# Side-chain substitutions in an antibody Fv against a rhodanese domain

The target is a rhodanese domain-containing protein from Campylobacterota: MKKIIFIMMIGVSLMAQFKTISTSDVEQIVKDGKIAIIDIRRADEFKQYGTIKGSHKLTFFDSKGAYDIQKWMAKFTKIVKTKDTPFVLVCAHANRTKAVGRFLNENGYTNVQELDGGINYGWIDKGKKTVK

The starting binder is an antibody Fv: VH: DVQLQESGPSLVKPSQTLSLTCSVTGDSREFGFLSWIRKFPGNRLEYMGYVDSDGGTSYNPSLKSRISITRDTSKNQYYLDLNSVTTEDTATYYCANLFLEYWGQGTLVTVSA VL: DIVLTQSPATLSVTPGNSVSLSCRASQSVYNALHWYQQKSHESPRLLIKFIKKLESGIPSRFSGSGSGTDFTLSINSVETEDFGMYFCQQSVTSNPTFGGGTKLEIK

Predicted structure:
Amino acid sequence: MKKIIFIMMIGVSLMAQFKTISTSDVEQIVKDGKIAIIDIRRADEFKQYGTIKGSHKLTFFDSKGAYDIQKWMAKFTKIVKTKDTPFVLVCAHANRTKAVGRFLNENGYTNVQELDGGINYGWIDKGKKTVK
Amino acid sequence: DVQLQESGPSLVKPSQTLSLTCSVTGDSREFGFLSWIRKFPGNRLEYMGYVDSDGGTSYNPSLKSRISITRDTSKNQYYLDLNSVTTEDTATYYCANLFLEYWGQGTLVTVSA
Amino acid sequence: DIVLTQSPATLSVTPGNSVSLSCRASQSVYNALHWYQQKSHESPRLLIKFIKKLESGIPSRFSGSGSGTDFTLSINSVETEDFGMYFCQQSVTSNPTFGGGTKLEIK
């Protein structure tokens, strides 16, 4: 059922490619080391809570809540080299990643994923370790 | 399917604070950000600012000293306060998501003595 | 602030003819340039985002093009329902701005 829905969504809409994935999926990604994990939180959040091992720290909304898409994309495209390259977005509670993930998906990125509940609910609260 | 609805007074006196509410129905996880926009007589649109999912804000510099955008996550409501209004603040006020894809119906606020 | 200059201010057209609306940015807006339609007594309606991506439910007679600082909204074979105001908008930073608008009216 999920594979049939996934195939149909690929054939119909790019918005169907933005997925929320589980804690166990991200654990496997960390173990495999083949898919970039991009943590879009602020620097103070990295220091306070740590990051998932191997994550790229790429703040989207700064401490004043401001963003600059052109500057952010210049750094992002050094990590995610093609629009078909899979990657996982992470923020604290999966709200910032919904905004950024939708933006990326609508800009032609076909394999956009986010951690369900973000790092706080979907990782730390589930007893998973972070690195500082 | 997300719905946005502005509410508040239609008439405010000069020097008072204009206060509006945006009520959001639907999945709030999809809608962690909220923007305010206004349209002046003469069809000029002005972005006012947003509040983010953590309560952080980004404001139009021209309004920075007078504007406050806040949220109550338990009620799925967002608030605009604009202090010290003048007749130049007469406009239709809209709420919308961060990227301005979904807009409320708008509410006309007239600032008049 | 990034200034968006729309031209012409008013465009009179006979239904069935095609038109192009211009939006010029004071600096590069990356691809974060969007087009809205607003009819009298309605909220703005998103037509096109990211220069050329047509929103769901928008007729294919609408299209967008351009890059950098120069952008165009095109309407092939204008229909009577298309008359109204058209605005460009940029969101490259957290201080979005709108163009002054183009009024599309019946000739």

Binder residues are marked HC (heavy chain) or LC (light chain), and unmarked residues belong to the target. Numbering runs sequentially along each chain.

The site includes a loop carrying F61 and K64 through D68, followed by helical I69 and Q70. Alongside lie loop residues R42 and H93 and a helical stretch from N95 to N107, where nonpolar A99 and F103 sit among charged R96, K98, R102 and E106.

All structures and binding effects here are computed, not measured, and may be mistaken. Each variant is made from and compared with the parent sequence, the best design up to that point.

## HC S58F

HC S58, in CDR-H2, only grazes K64, G65 and A66. Phenylalanine here is predicted to improve binding and joins the parent sequence. The ring lies against G65 and A66, whose small size probably leaves an accessible surface for a flat side chain. Elsewhere, HC D54 gains a hydrogen bond to H93.

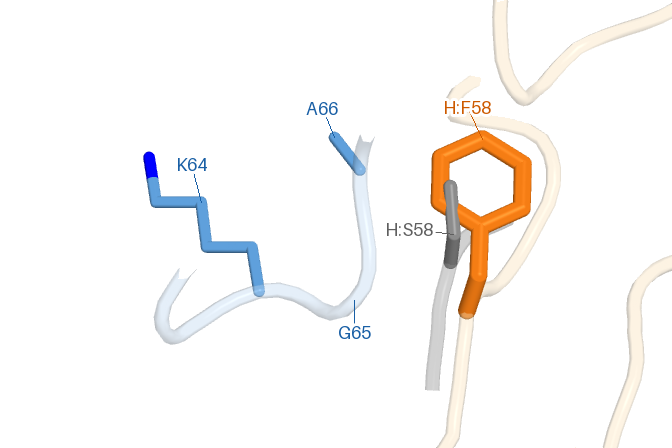
HC S58F beside K64, G65 and A66, with the old side chain gray, the new one orange and target residues blue. Each close-up shows one of several predicted models, with close polar atoms joined by dashes; only those that persist from model to model count as bonds in the text.

## LC V92L

LC V92, in CDR-L3, shares a backbone hydrogen bond with I69. Leucine leaves predicted binding about the same and is not kept. The bond persists, and an added contact with Q70 apparently contributes little.

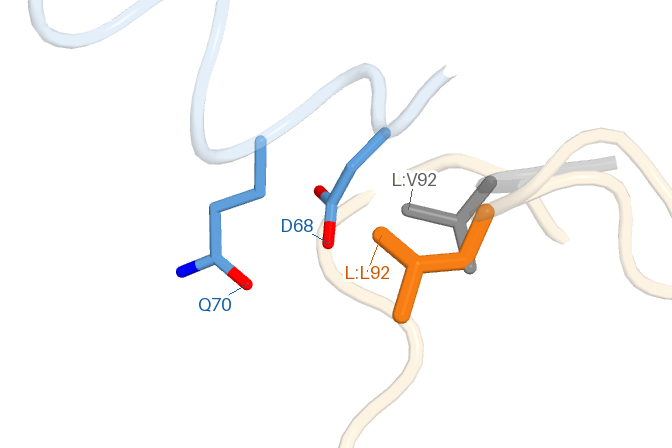
LC V92L with D68 and Q70.

## HC F58T

Threonine replaces the ring resting on G65 and A66. The substitution is predicted to impair binding, so phenylalanine stays. Threonine hydrogen-bonds to the backbone of K64, G65 and A66, but such bonds must compete with water and probably do not repay the lost packing.

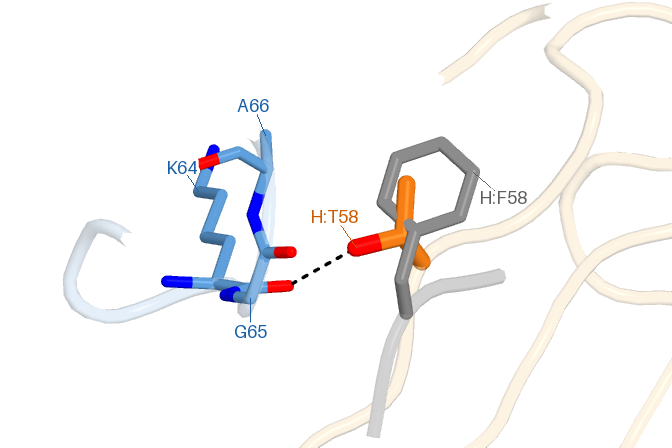
HC F58T with K64, G65 and A66.

## HC D54H

HC D54, in CDR-H2, hydrogen-bonds to H93. Histidine is predicted to impair binding and is set aside. It retains the bond and also leans on H93, so the cost may come from removing a negative charge near basic R96.

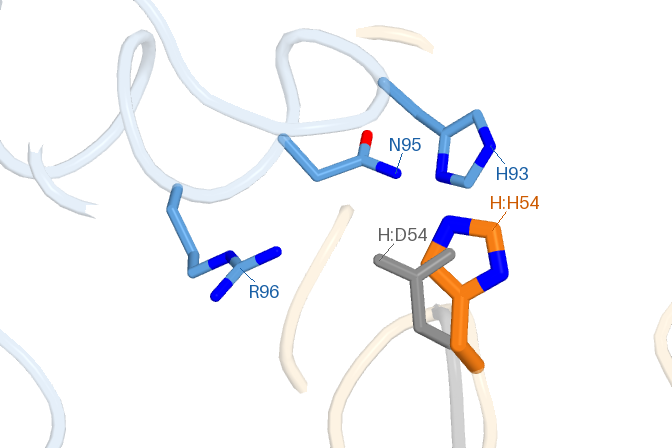
HC D54H with H93, N95 and R96.

## LC S28Y

LC S28, in CDR-L1, makes only glancing contact with Q70. Tyrosine is predicted to impair binding severely, and serine remains. The ring finds no stable partner, the Fv shifts on the target, and HC D54 loses its bond to H93. The added bulk may disturb how the loop sits.

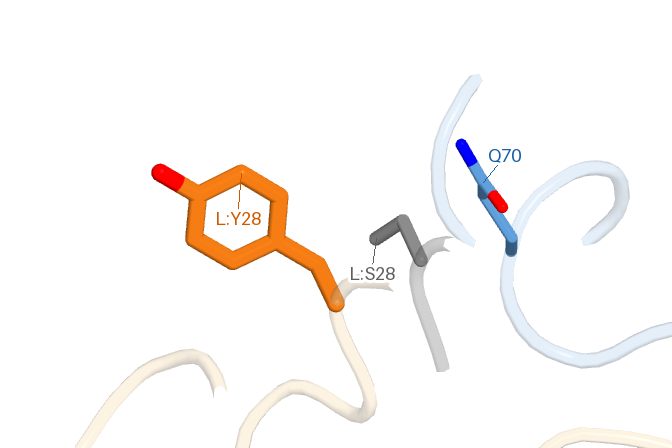
LC S28Y with Q70.

## HC E30S, G56D and F58S

In the parent sequence, HC E30 of CDR-H1 forms a salt bridge with R102, HC G56 has no lasting target contact, and HC F58 covers G65 and A66. Changing them to serine, aspartate and serine, respectively, is predicted to impair binding greatly, and the variant is dropped. It cannot be placed reliably on the target, so its contacts are unknown. Losing both a salt bridge and a ring is a plausible cause, but no single substitution can be blamed.

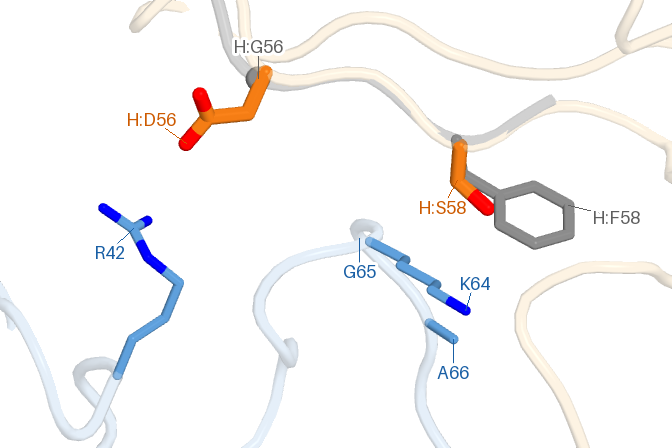
HC F58S and G56D, overlaid on the parent's pose, with R42, K64, G65 and A66.

## HC Y50L

HC Y50, in CDR-H2, rests against F61 and G65 and hydrogen-bonds to the G65 backbone. With leucine, predicted binding is strongly impaired, so tyrosine is retained. Leucine makes no steady target contact, probably because it lacks both the ring's reach and the hydroxyl.

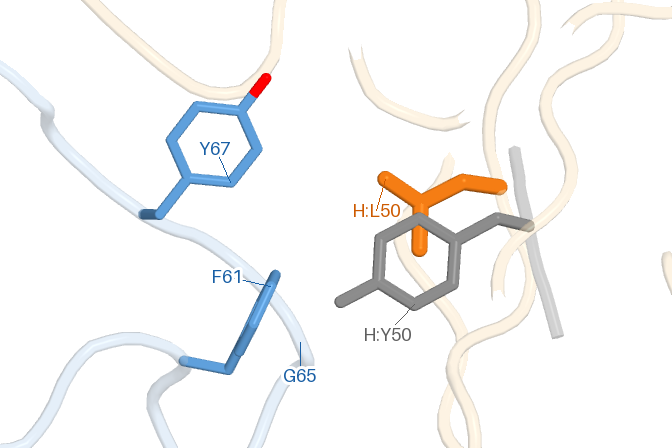
HC Y50L with F61, G65 and Y67.

## LC A32N

LC A32, in CDR-L1, has no consistent contact with the target. Asparagine is predicted to improve binding and is carried forward. It just brushes I69 and F103, while LC F50 gains contact with N107 and LC Y30 loses contact with I69 and M73. These mixed changes do not clearly explain the gain.

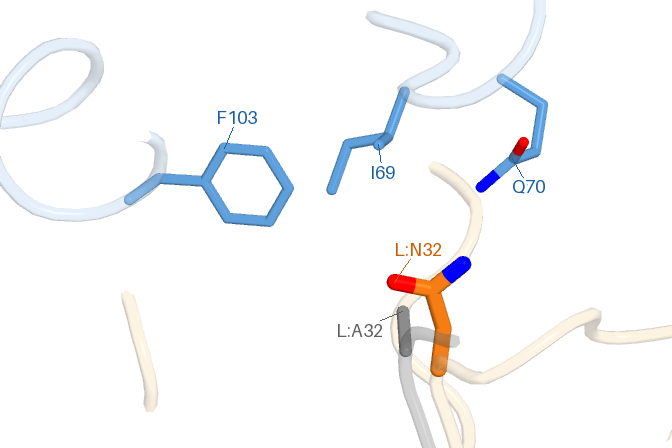
LC A32N with I69, Q70 and F103.

## LC S94T

LC S94, in CDR-L3, sits against A66 and Y67, bonding to the Y67 backbone through both its own backbone and its hydroxyl. Threonine is predicted to impair binding sharply and is discarded. It makes the same contacts, although HC F58 loses touch with A66. The contacts hardly account for so large an effect; branching close to the backbone may strain the fit.

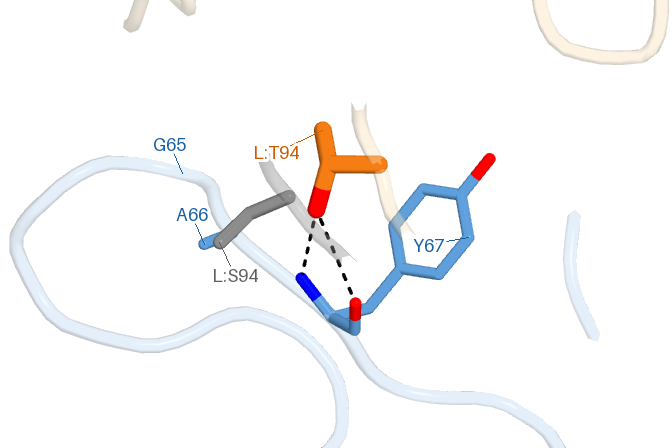
LC S94T with G65, A66 and Y67.

## HC G32H, S53R and G56D

HC G32 and HC G56 lack steady target contacts, while HC S53 hydrogen-bonds to N95. Together, HC G32H, S53R and G56D are predicted to improve binding, and all three enter the parent sequence.

HC H32 now hydrogen-bonds to N95 and lies against N95 and K98, HC R53 only skims N95, and HC D56 forms a salt bridge with R42. Side chains at the former glycines plausibly engage more of this polar, basic surface, but their individual effects cannot be separated. HC G56D also belonged to the earlier triple variant, showing how little a combined result says about one member.

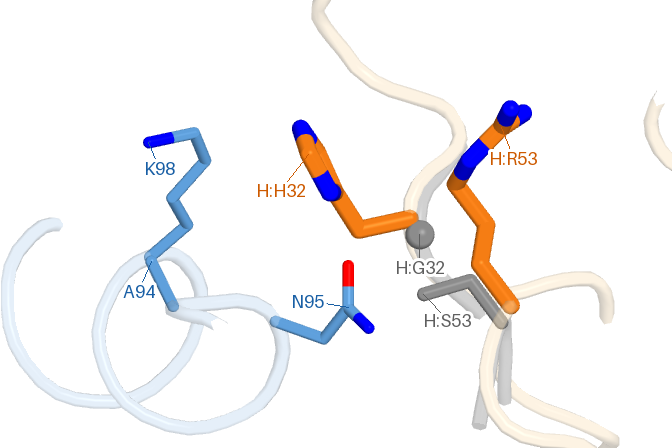
HC G32H and S53R with A94, N95 and K98.

## HC L98F

HC L98, in CDR-H3, lightly touches Y67 and A99. Predicted binding is essentially unchanged with phenylalanine, so leucine stays. The ring fits against F61, Y67 and A99, suggesting that there is room here but little reward for filling it.

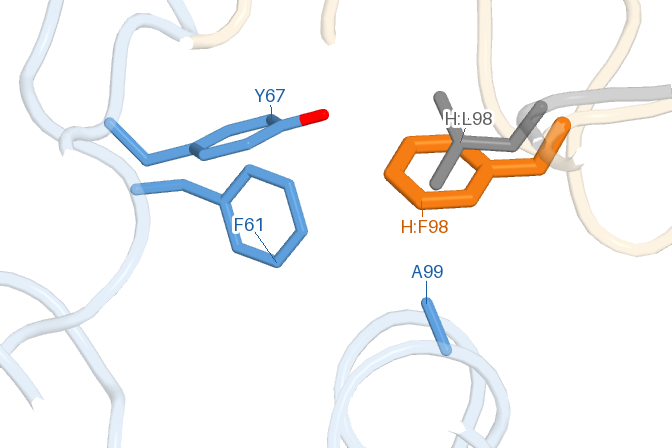
HC L98F with F61, Y67 and A99.

## LC S94F

Phenylalanine replaces the serine that contacts A66 and bonds to the Y67 backbone. This is predicted to impair binding and is not adopted. Packing and the bond between backbones survive, but the hydroxyl's bond is gone, which probably contributes. Threonine fared worse despite keeping that bond, so shape seems to matter too.

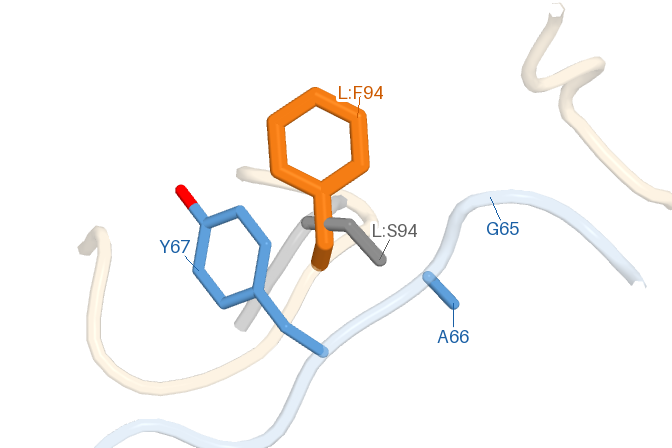
LC S94F with G65, A66 and Y67.

## LC V92T

LC V92, bonded through its backbone to I69, becomes the similarly shaped but polar threonine. The substitution is predicted to be neutral for binding, and valine is kept. The bond remains, as expected for an interaction that does not use the side chain.

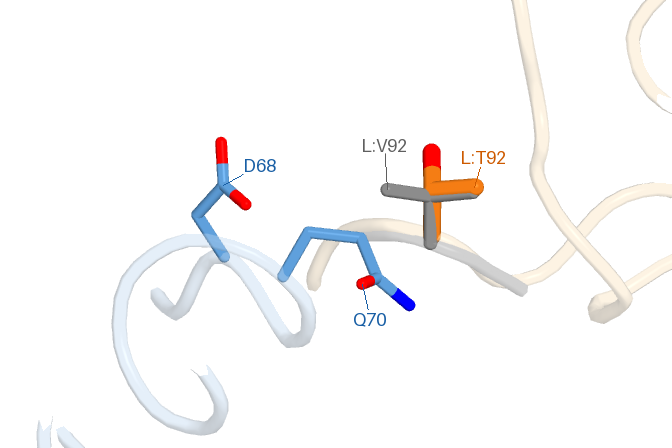
LC V92T with D68 and Q70.

## HC L98Y

Tyrosine takes the place of the leucine that grazes Y67 and A99. It is predicted to impair binding greatly, leaving the parent sequence unchanged. The ring meets F61, Y67 and A99, as phenylalanine did, and adds a hydrogen bond to Y67. The comparison points to the hydroxyl, which may crowd the site or cost more to strip of water than its bond returns.

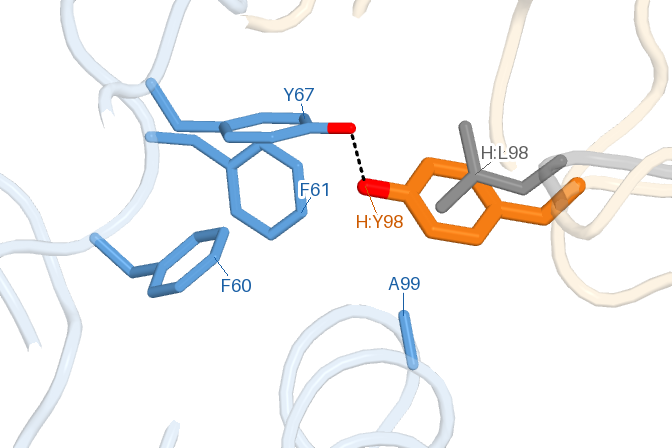
HC L98Y with F60, F61, Y67 and A99.

## HC E101D

HC E101, in CDR-H3, forms a salt bridge with R102 but lies near the like charge of E106. Aspartate makes no appreciable difference to predicted binding and is not retained. It keeps the bridge and avoids E106, while HC E30 loses its own bridge to R102, so the effects may cancel.

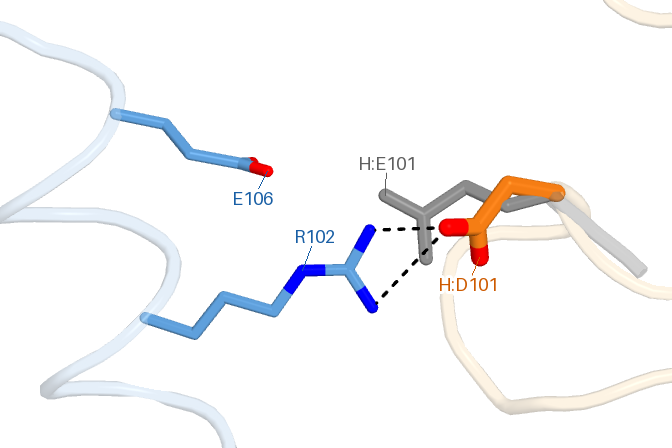
HC E101D with R102 and E106.

## LC V92L in the updated parent sequence

Leucine again replaces the valine whose backbone pairs with I69, now alongside LC N32 and HC H32, R53 and D56. Predicted binding holds level, and valine stays. The backbone bond persists, and reaching Q70 again seems to add little.

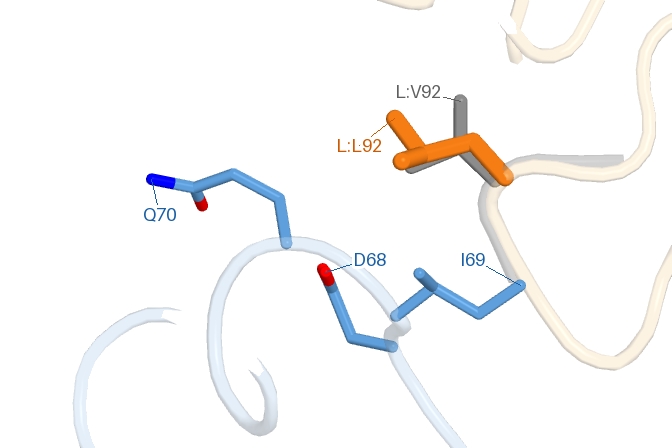
LC V92L with D68, I69 and Q70.

## HC F31I

HC F31, in CDR-H1, has no stable target contact. Isoleucine is predicted to bind about equally well and is not carried forward. It also stays clear of the target, which probably explains the tolerance, although neighbouring HC E30 loses its salt bridge to R102.

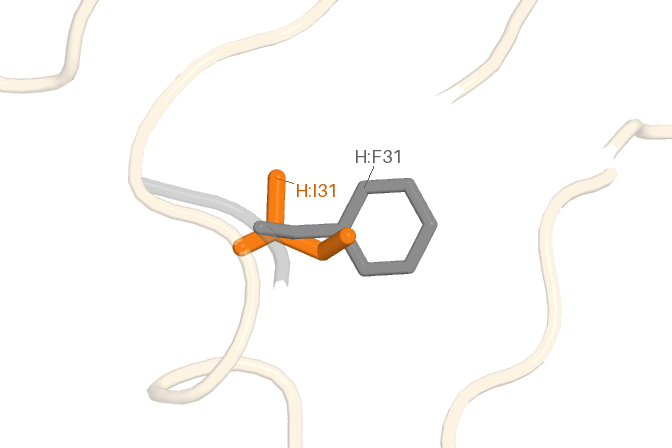
HC F31I, with no target residue near enough to be drawn.

## The final design and what the target asks for

The best design carries HC G32H, S53R, G56D and S58F with LC A32N, and is predicted to bind far better than the starting Fv.

Its sequence is: VH: DVQLQESGPSLVKPSQTLSLTCSVTGDSREFHFLSWIRKFPGNRLEYMGYVDRDGDTFYNPSLKSRISITRDTSKNQYYLDLNSVTTEDTATYYCANLFLEYWGQGTLVTVSA VL: DIVLTQSPATLSVTPGNSVSLSCRASQSVYNNLHWYQQKSHESPRLLIKFIKKLESGIPSRFSGSGSGTDFTLSINSVETEDFGMYFCQQSVTSNPTFGGGTKLEIK

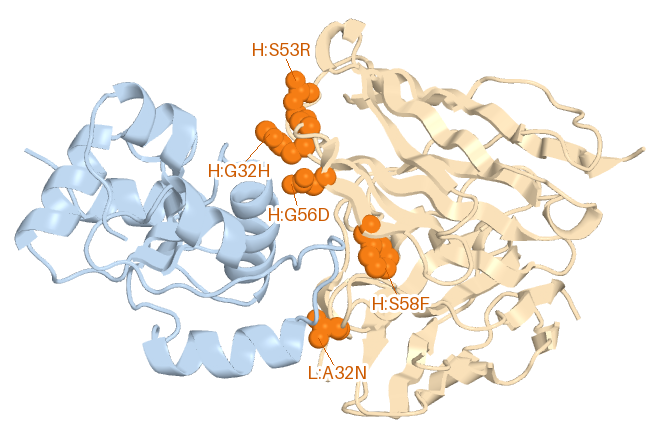
The final complex, with the target pale blue, the binder pale orange and side chains that differ from the start as orange spheres.

Along the target loop from F61 to Y67, the predictions favor aromatic packing and closely fitted bonds to the backbone: tyrosine at HC 50, phenylalanine at HC 58 and serine at LC 94. LC 92 holds I69 through its backbone and accepts valine, leucine or threonine.

Around H93 and the helix, they favor aspartate at HC 54 and, as a group, histidine at HC 32, arginine at HC 53 and aspartate at HC 56, the last facing R42. Asparagine is preferred to alanine at LC 32. Either acid at HC 101 pairs with R102. HC F33, HC F99 and LC F50 supply further modelled packing on the helix, though none was varied.

The predictions argue against threonine or phenylalanine at LC 94, tyrosine at LC 28 or HC 98, histidine at HC 54, and giving up the rings at HC 50 and HC 58. An extra contact or hydrogen bond alone is no assurance of better predicted binding.